The starting design is a 125-residue nanobody modelled against a GCN5-related N-acetyltransferase from Enterobacterales. Every structure and binding effect here is computed, not measured.

Target sequence: MTALTLADHLWQRDDFIISTERQRLDVDWIHYQLAERSYWAKGQPRAKTERAIAGSLPFGLYQQNQQIGFARLITDYTRFGWLCDVIIDENWRGHGLGSWLATCVRAHPELLTVHRWMLSTNDAHQLYQRLGWRVVQDPHKLMEFPLS

Starting design: QVQLQESGGGLVQAGGSLRLSCAASGHTSSIEGVGWFRQAPGKEREFVGAINLKPGIPSYADSVKDRFTISRDNAKNTVYLEMNNLKPEDTAVYYCAAVVVRPVGPGDYEPYYYWGQGTQVTVSS

Modelled complex:
Amino acid sequence: MTALTLADHLWQRDDFIISTERQRLDVDWIHYQLAERSYWAKGQPRAKTERAIAGSLPFGLYQQNQQIGFARLITDYTRFGWLCDVIIDENWRGHGLGSWLATCVRAHPELLTVHRWMLSTNDAHQLYQRLGWRVVQDPHKLMEFPLS
Amino acid sequence: QVQLQESGGGLVQAGGSLRLSCAASGHTSSIEGVGWFRQAPGKEREFVGAINLKPGIPSYADSVKDRFTISRDNAKNTVYLEMNNLKPEDTAVYYCAAVVVRPVGPGDYEPYYYWGQGTQVTVSS
């Protein structure tokens, strides 16, 4: 039998679901959250949101078919995963949903060989540390290209 | 090596329930995850659900949402698929697969799959 092909995955907790199904995504809601409510993507045009979703593995979080959370993973499914655009609707924060979403991303069955998981955050260090993330131990091993 | 044996299949009326078992033997400590798949006659094999053993939360295909539940018994090296409210469309051979992650170079890994023989589930109207 060949390796698993890409399939959509769904996680459930109470009346919440997390799903990778792209057709379920509320792109209007996602774009509003990124362009109007985020500190990292404020003002970005709609086309950039759409391209970013298309180029990554998206995770929607829903209650009763209403989208209330989002995350996306930039990944090749083999070595690397960059977790970004993690958003929980402001009315749903403080219920453990962000932790659950990040846990489901890490639990995706097609990412088992991904051994380098990265993210950037200004203000959520304790949340990710409780889930087993840590500040980079050897920052000298990471190179960046400064664009200014 | 890992060997898998499915059991618990059979004939059931629509609306009924079955519990499938996937018992693992051999080098079971190397297993990173277990998945359930099914194949109906004339169709491609499709994903049903899976559980990575760490952190141990299962995921499912949308088509089985609210009806199927995956659980595990680590002491028995067994993963279960509880199927409720069965429909004729659920008729298929059900397979379990165990995933072992193997290094293929420095910092490079690939999944290796061990498959069971399958168990038939038939749901009559």
């Amino acid at each position: 039998m060949t390796a698993l092909t890409l399939a959509d995955h769904l996680w459930q907790r109470d009346d919440f679901i997390i799903s990778t199904e792209r057709q379920r995504l509320d792109v209007d809601w996602i774009h509003y959250q990124l362009a109007e409510r985020s500190y990292w993507a404020k003002g970005q045009p709609r086309a950039k949101t759409e391209r970013a979703i298309a180029g990554s593995l998206p995770f929607g979080l829903y209650q009763q078919n209403q989208q209330i959370g989002f995350a996306r993973l930039i990944t090749d499914y083999t070595r690397f995963g960059w977790l970004c655009d993690v958003i929980i609707d402001e009315n749903w924060r403080g219920h453990g949903l962000g932790s659950w979403l990040a846990t489901c991303v890490r639990a995706h069955p097609e990412l088992l060989t991904v051994h380098r998981w990265m993210l950037s955050t200004n203000d959520a260090h304790q949340l990710y540390q409780r889930l087993g993330w840590r500040v980079v131990q050897d920052p000298h091993k990471l190179m960046e290209f400064p664009l200014s | 090596q890992v060997q898998l044996q499915e059991s618990g299949g059979g004939l059931v009326q629509a609306g009924g329930s079955l519990r499938l078992s996937c018992a693992a033997s051999g080098h079971t400590s190397s297993i990173e995850g277990v998945g359930w798949f099914r194949q109906a006659p004339g169709k491609e094999r499709e994903f049903v659900g899976a559980i990575n053993l760490k952190p141990g939360i299962p995921s499912y295909a949308d088509s089985v949402k609210d009806r199927f539940t995956i659980s595990r018994d680590n002491a028995k090296n067994t993963v279960y698929l509880e199927m409720n409210n069965l429909k004729p469309e659920d008729t298929a051979v059900y397979y379990c697969a165990a995933v072992v992650v193997r290094p293929v170079g420095p910092g490079d890994y690939e999944p290796y799959y061990y498959w069971g023989q399958g168990t038939q589930v038939t749901v009559s109207s």

Numbering is sequential along each chain, not by an antibody scheme. The binder's CDR2 lies against target H9, W11 and the helix bearing T103 and A107. Its CDR3 covers the target loop at L112, T113 and H115, and reaches R79. The framework joins in, with Y60 hydrogen-bonding backbone to backbone with target L10 and D62 forming a salt bridge with target R24.

Each trial mutates the binder and is compared with the reference, the best design so far. Mutations carry forward only when the reference changes.

## Trial 1

Does the binder bind the target better with I57V and G107D?

Result: No, predicted binding is about the same. In CDR2, isoleucine packs against target W11, T103, C104 and A107, whereas the shorter valine only grazes that patch. In CDR3, D107 keeps the backbone hydrogen bond to target H115 and adds a salt bridge to R116. Loss and gain may cancel.

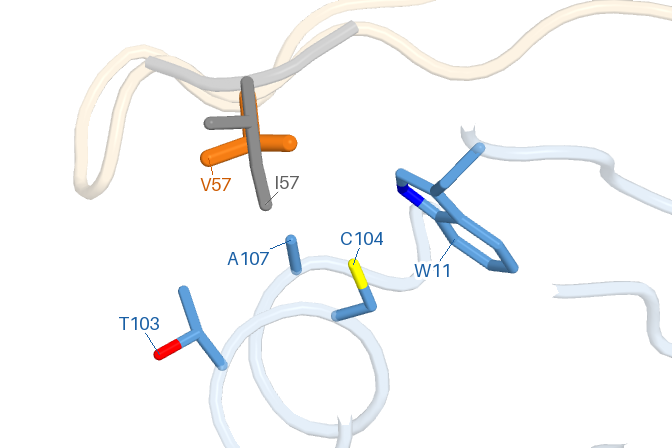
I57V beside target W11, T103, C104 and A107, with the old side chain gray, the new one orange and the target blue. Dashes in these pictures mark polar contacts in a single prediction; the text follows the consensus of the predictions, so the two can differ.

## Trial 2

What do A50G and Y109R do to complex formation?

Result: Complex formation is predicted to be disfavoured. Glycine lacks the methyl group that rests on target P109. Arginine hydrogen-bonds to the backbone of target L112 but gives up tyrosine's packing on H115. Either loss could be responsible.

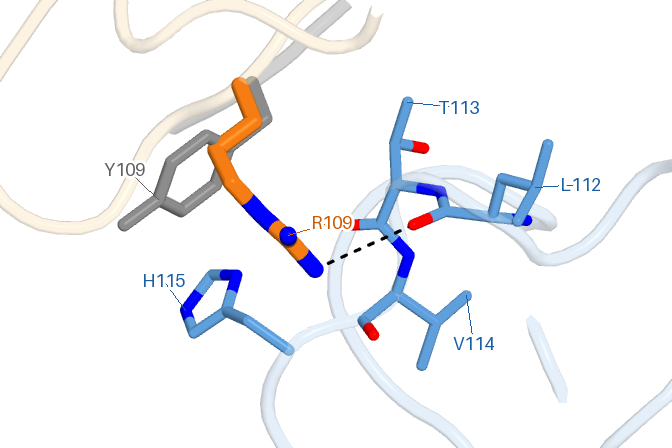
Y109R with target L112, T113 and H115.

## Trial 3

Are N52S and P55A likely to strengthen binding?

Result: No, they are predicted to weaken it. Binder N52 hydrogen-bonds to the backbone of target A107 and packs on L112, while P55 sits against T103 and A107. Both smaller replacements merely brush A107, probably loosening CDR2's hold on the helix.

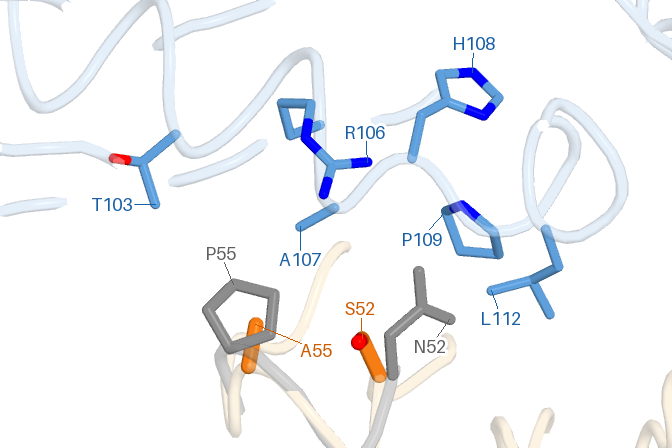
N52S and P55A near target T103, A107 and L112.

## Trial 4

Do N52Y and V101F affect how the binder binds?

Result: They seem to: predicted binding weakens. The binder adopts a different pose. Its Y52 still bonds to the backbone of target A107 but packs on W11, and position 101 leaves target L112 and T113 for the helix. The rings may be too bulky for the original arrangement.

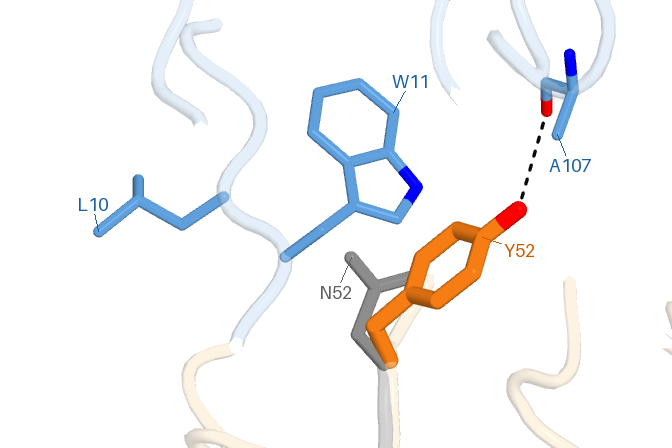
N52Y near target L10, W11 and A107, with the old binder laid onto the new pose.

## Trial 5

How does the N52L, V99D variant stack up against the reference?

Result: Far behind in predicted binding. No reliable pose emerges, so the new contacts are unknown. Leucine cannot make asparagine's side-chain hydrogen bond, and aspartate puts a charge where valine meets the target's hydrophobic L112. Both are plausible costs.

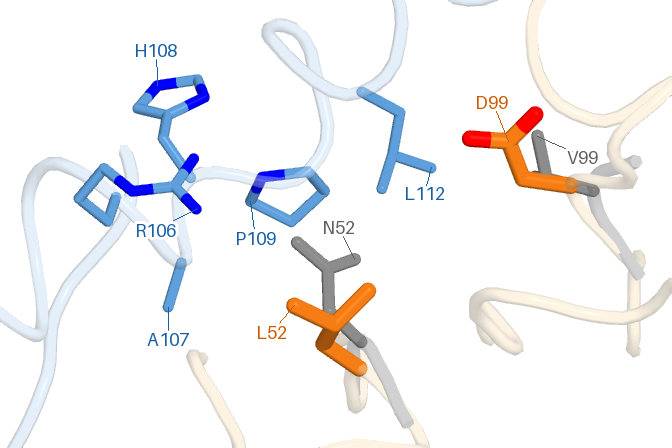
N52L and V99D near target A107 and L112, with the variant laid onto the earlier pose.

## Trial 6

Does the binder bind better with S59D and Y113F?

Result: No, it is predicted to bind far worse. The complex cannot be modelled with confidence. In the reference, binder S59 hydrogen-bonds to target H9 and nestles against W11, while binder Y113 makes no lasting contact. A charge at 59 is therefore the likelier culprit, though it is not tested alone.

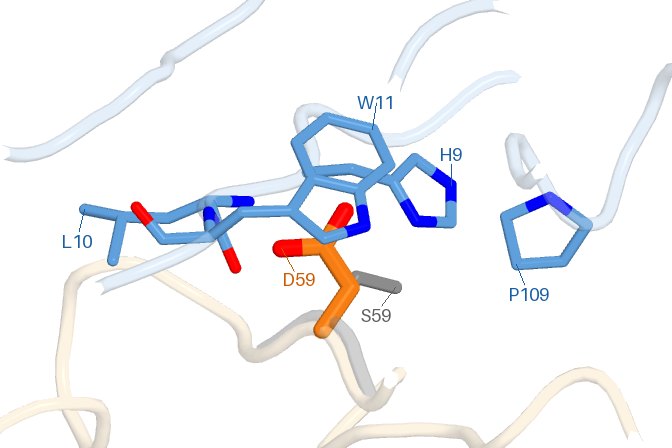
S59D near target H9 and W11, with the variant laid onto the earlier pose.

## Trial 7

What should N52H and S59A do to complex formation?

Result: It is predicted to be strongly disfavoured. Again the binder finds no convincing placement. Alanine removes the hydroxyl that bonds to target H9, and histidine may not reproduce asparagine's bond to the target's A107 backbone. CDR2 may be losing both polar anchors together.

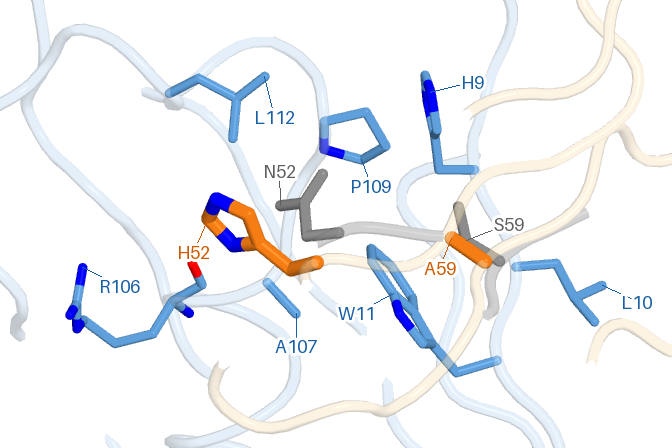
S59A and N52H near target H9, W11, A107 and L112.

## Trial 8

Are D108Y and Y109F likely to strengthen binding?

Result: No, the prediction is that they weaken it. Binder Y108 still lies against target R79 but cannot form aspartate's salt bridge. Binder F109 loses target H115 and hardly reaches T113, and the backbone bond from binder G107 to H115 also goes. This stretch of CDR3 appears to loosen as a unit.

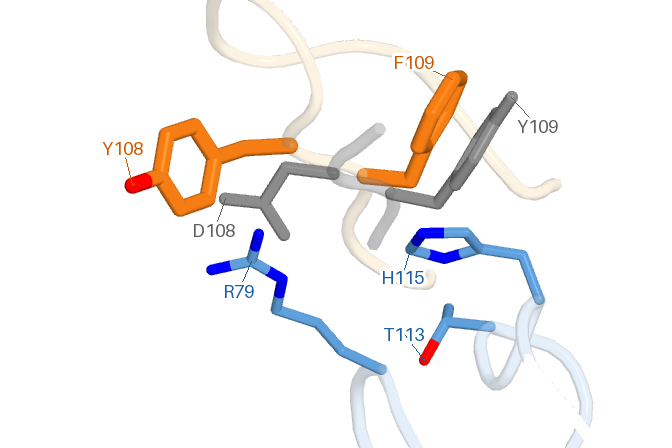
Y109F and D108Y with target R79, T113 and H115.

## Trial 9

Do P58A and G107D affect binding?

Result: They seem to: predicted binding improves. Position 58 only skims target L10 and W11, before and after. Binder D107 keeps the backbone bond to target H115 and now packs against it, although this model lacks the R116 salt bridge of trial 1. Binder N52 shifts its packing from target L112 to A107.

Aspartate suits a site beside histidine and arginine, but removing proline may also relax CDR2, so the credit cannot be divided. This variant becomes the reference.

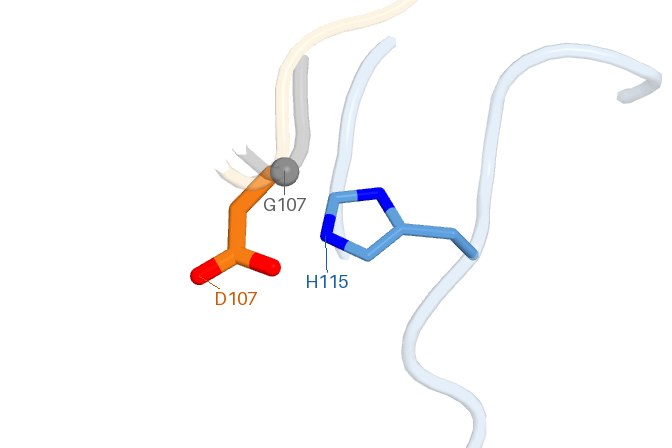
G107D beside target H115.

## Trial 10

How does the V101I, D108Y variant compare with the new reference?

Result: Behind it in predicted binding. Isoleucine covers target L112 and T113 just as valine does, while tyrosine again gives up the salt bridge to target R79. That recurring loss suggests position 108 needs its negative charge.

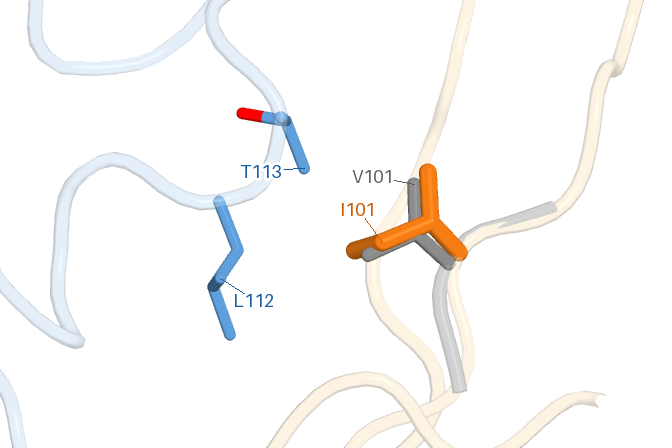
V101I against target L112 and T113.

## Trial 11

Does the binder bind better with I57V and S59V?

Result: No, predicted binding is far worse. Binder V57 keeps target A107 and picks up W11. Binder V59 touches more of the target than serine does, but cannot hydrogen-bond to H9. Binder F47 also loses target A7, and A50 loses target P109. Extra hydrophobic contact seems a poor substitute for a small, well-placed hydroxyl.

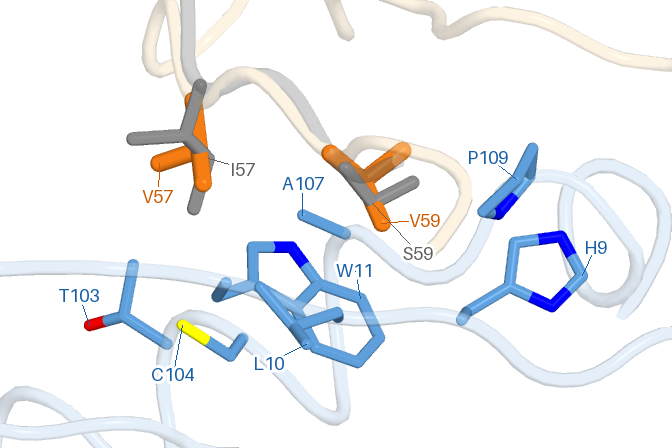
S59V and I57V with target H9, W11, A107 and P109.

## Trial 12

What do P55F and P103R do to complex formation?

Result: Complex formation is predicted to be favoured. In the reference, binder P55 scarcely reaches target T103 and A107; phenylalanine lies against R106 and A107. An aromatic face suits arginine's long, flat side chain and plausibly explains the gain. Binder position 103, in CDR3, has no stable contact either way, but could act through loop shape.

Both mutations enter the reference, even though binder K54 now sits near the target's equally positive R106.

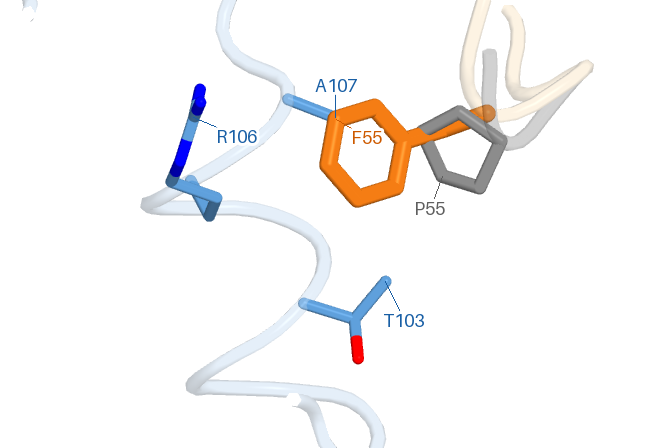
P55F against target T103, R106 and A107.

## Trial 13

Are F55Y and V99I likely to strengthen binding?

Result: No, they are predicted to be about neutral. Tyrosine keeps the ring's packing, reaches target T103 and hydrogen-bonds to R106. Isoleucine keeps target L112 and adds L4. These conservative changes appear tolerated, but the contacts do not explain why nothing is gained.

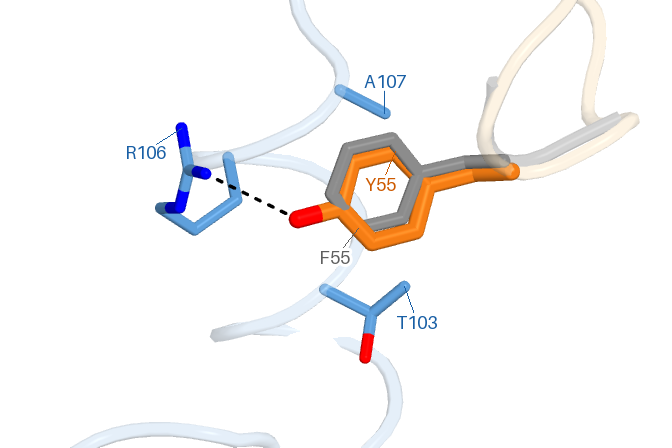
F55Y with target T103, R106 and A107.

## Trial 14

Do N52L and Y109S affect binding?

Result: They seem to: predicted binding weakens. Leucine packs on target A107, P109 and L112 but forfeits the hydrogen bond to A107's backbone. Serine keeps target T113 but loses H115. Every replacement of binder N52 accompanies a setback, though always alongside another mutation.

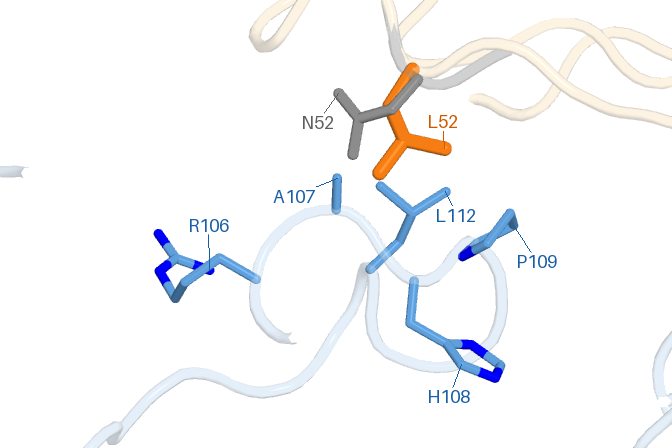
N52L near target A107, P109 and L112.

## Trial 15

Where does the D107L, P111D variant stand against the reference?

Result: Far behind in predicted binding. In the current reference, binder D107 forms a salt bridge with target R116; leucine offers only a backbone bond to H115. Binder D111 still touches target T113, but V101 slips off target L112 and Y109 off T113. Losing both the charge pair and proline's rigidity may unseat CDR3.

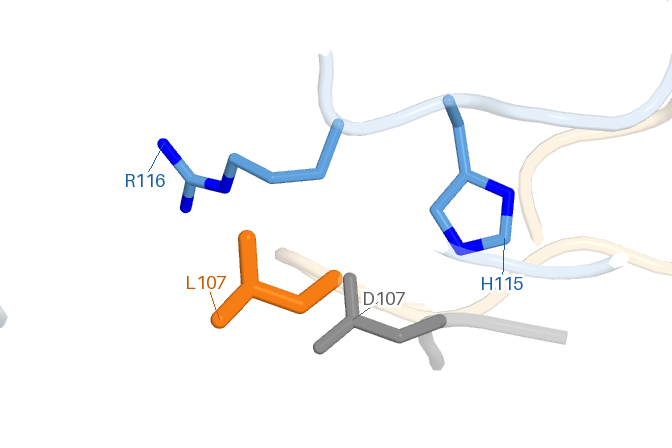
D107L with target H115 and R116.

## Trial 16

Does the binder bind better with A50F and V101Y?

Result: No, it is predicted to bind worse. Phenylalanine meets only target P109, as alanine does. Binder Y101 keeps target L112 and T113 and adds a hydrogen bond to L112's backbone, but binder Y109 loses T113 and H115. The new bulk may displace a useful neighbour.

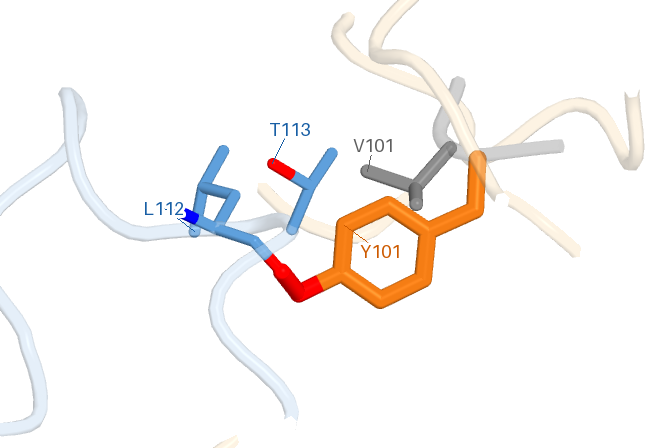
V101Y against target L112 and T113.

## Trial 17

What should K54D and I57F do to complex formation?

Result: It is predicted to be strongly disfavoured. Aspartate removes the like-charge approach to target R106 but finds no partner of its own. Phenylalanine keeps target T103 and extends to W100 and C104. Both look helpful, so the contacts leave this outcome unexplained.

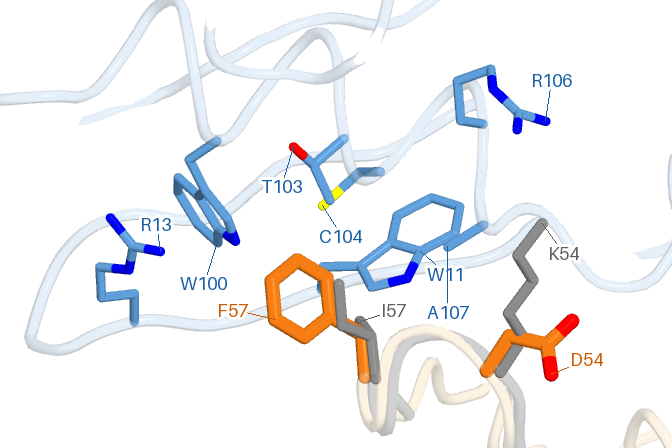
I57F and K54D near target W100, T103, C104 and R106.

## The best design

The best design comes from trial 12 and carries P55F, P58A, P103R and G107D. It is predicted to bind far better than the starting design, with a confidently modelled interface.

Final sequence: QVQLQESGGGLVQAGGSLRLSCAASGHTSSIEGVGWFRQAPGKEREFVGAINLKFGIASYADSVKDRFTISRDNAKNTVYLEMNNLKPEDTAVYYCAAVVVRRVGPDDYEPYYYWGQGTQVTVSS

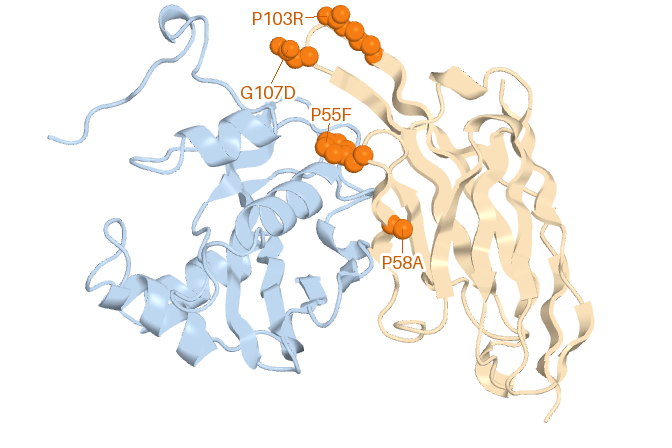
The final complex, with the target pale blue, the binder pale orange and the mutated side chains as orange spheres.

## What this target wants

Because mutations come in pairs, preferences at single positions are inferences. In CDR2, the predictions favour precise polar anchors: serine at 59 for target H9 and asparagine at 52 for the target's A107 backbone. They also favour an aromatic ring at 55 against target R106, with alanine at 50 and isoleucine at 57 filling in.

In CDR3, they favour aspartates at 107 and 108, facing target R116 and R79. Modest aliphatic side chains at 99 and 101, tyrosine at 109 and proline at 111 cover the target loop from L112 to H115. The framework contacts of binder F47, Y60 and D62 persist in the best design, untested by mutation.

The predictions argue against trading those hydrogen bonds or salt bridges for hydrophobic contact, placing aspartate at 59, 99 or 111, and putting rings at 50, 52, 57 or 101. Above all, they favour keeping well-matched contacts over simply touching more of the target.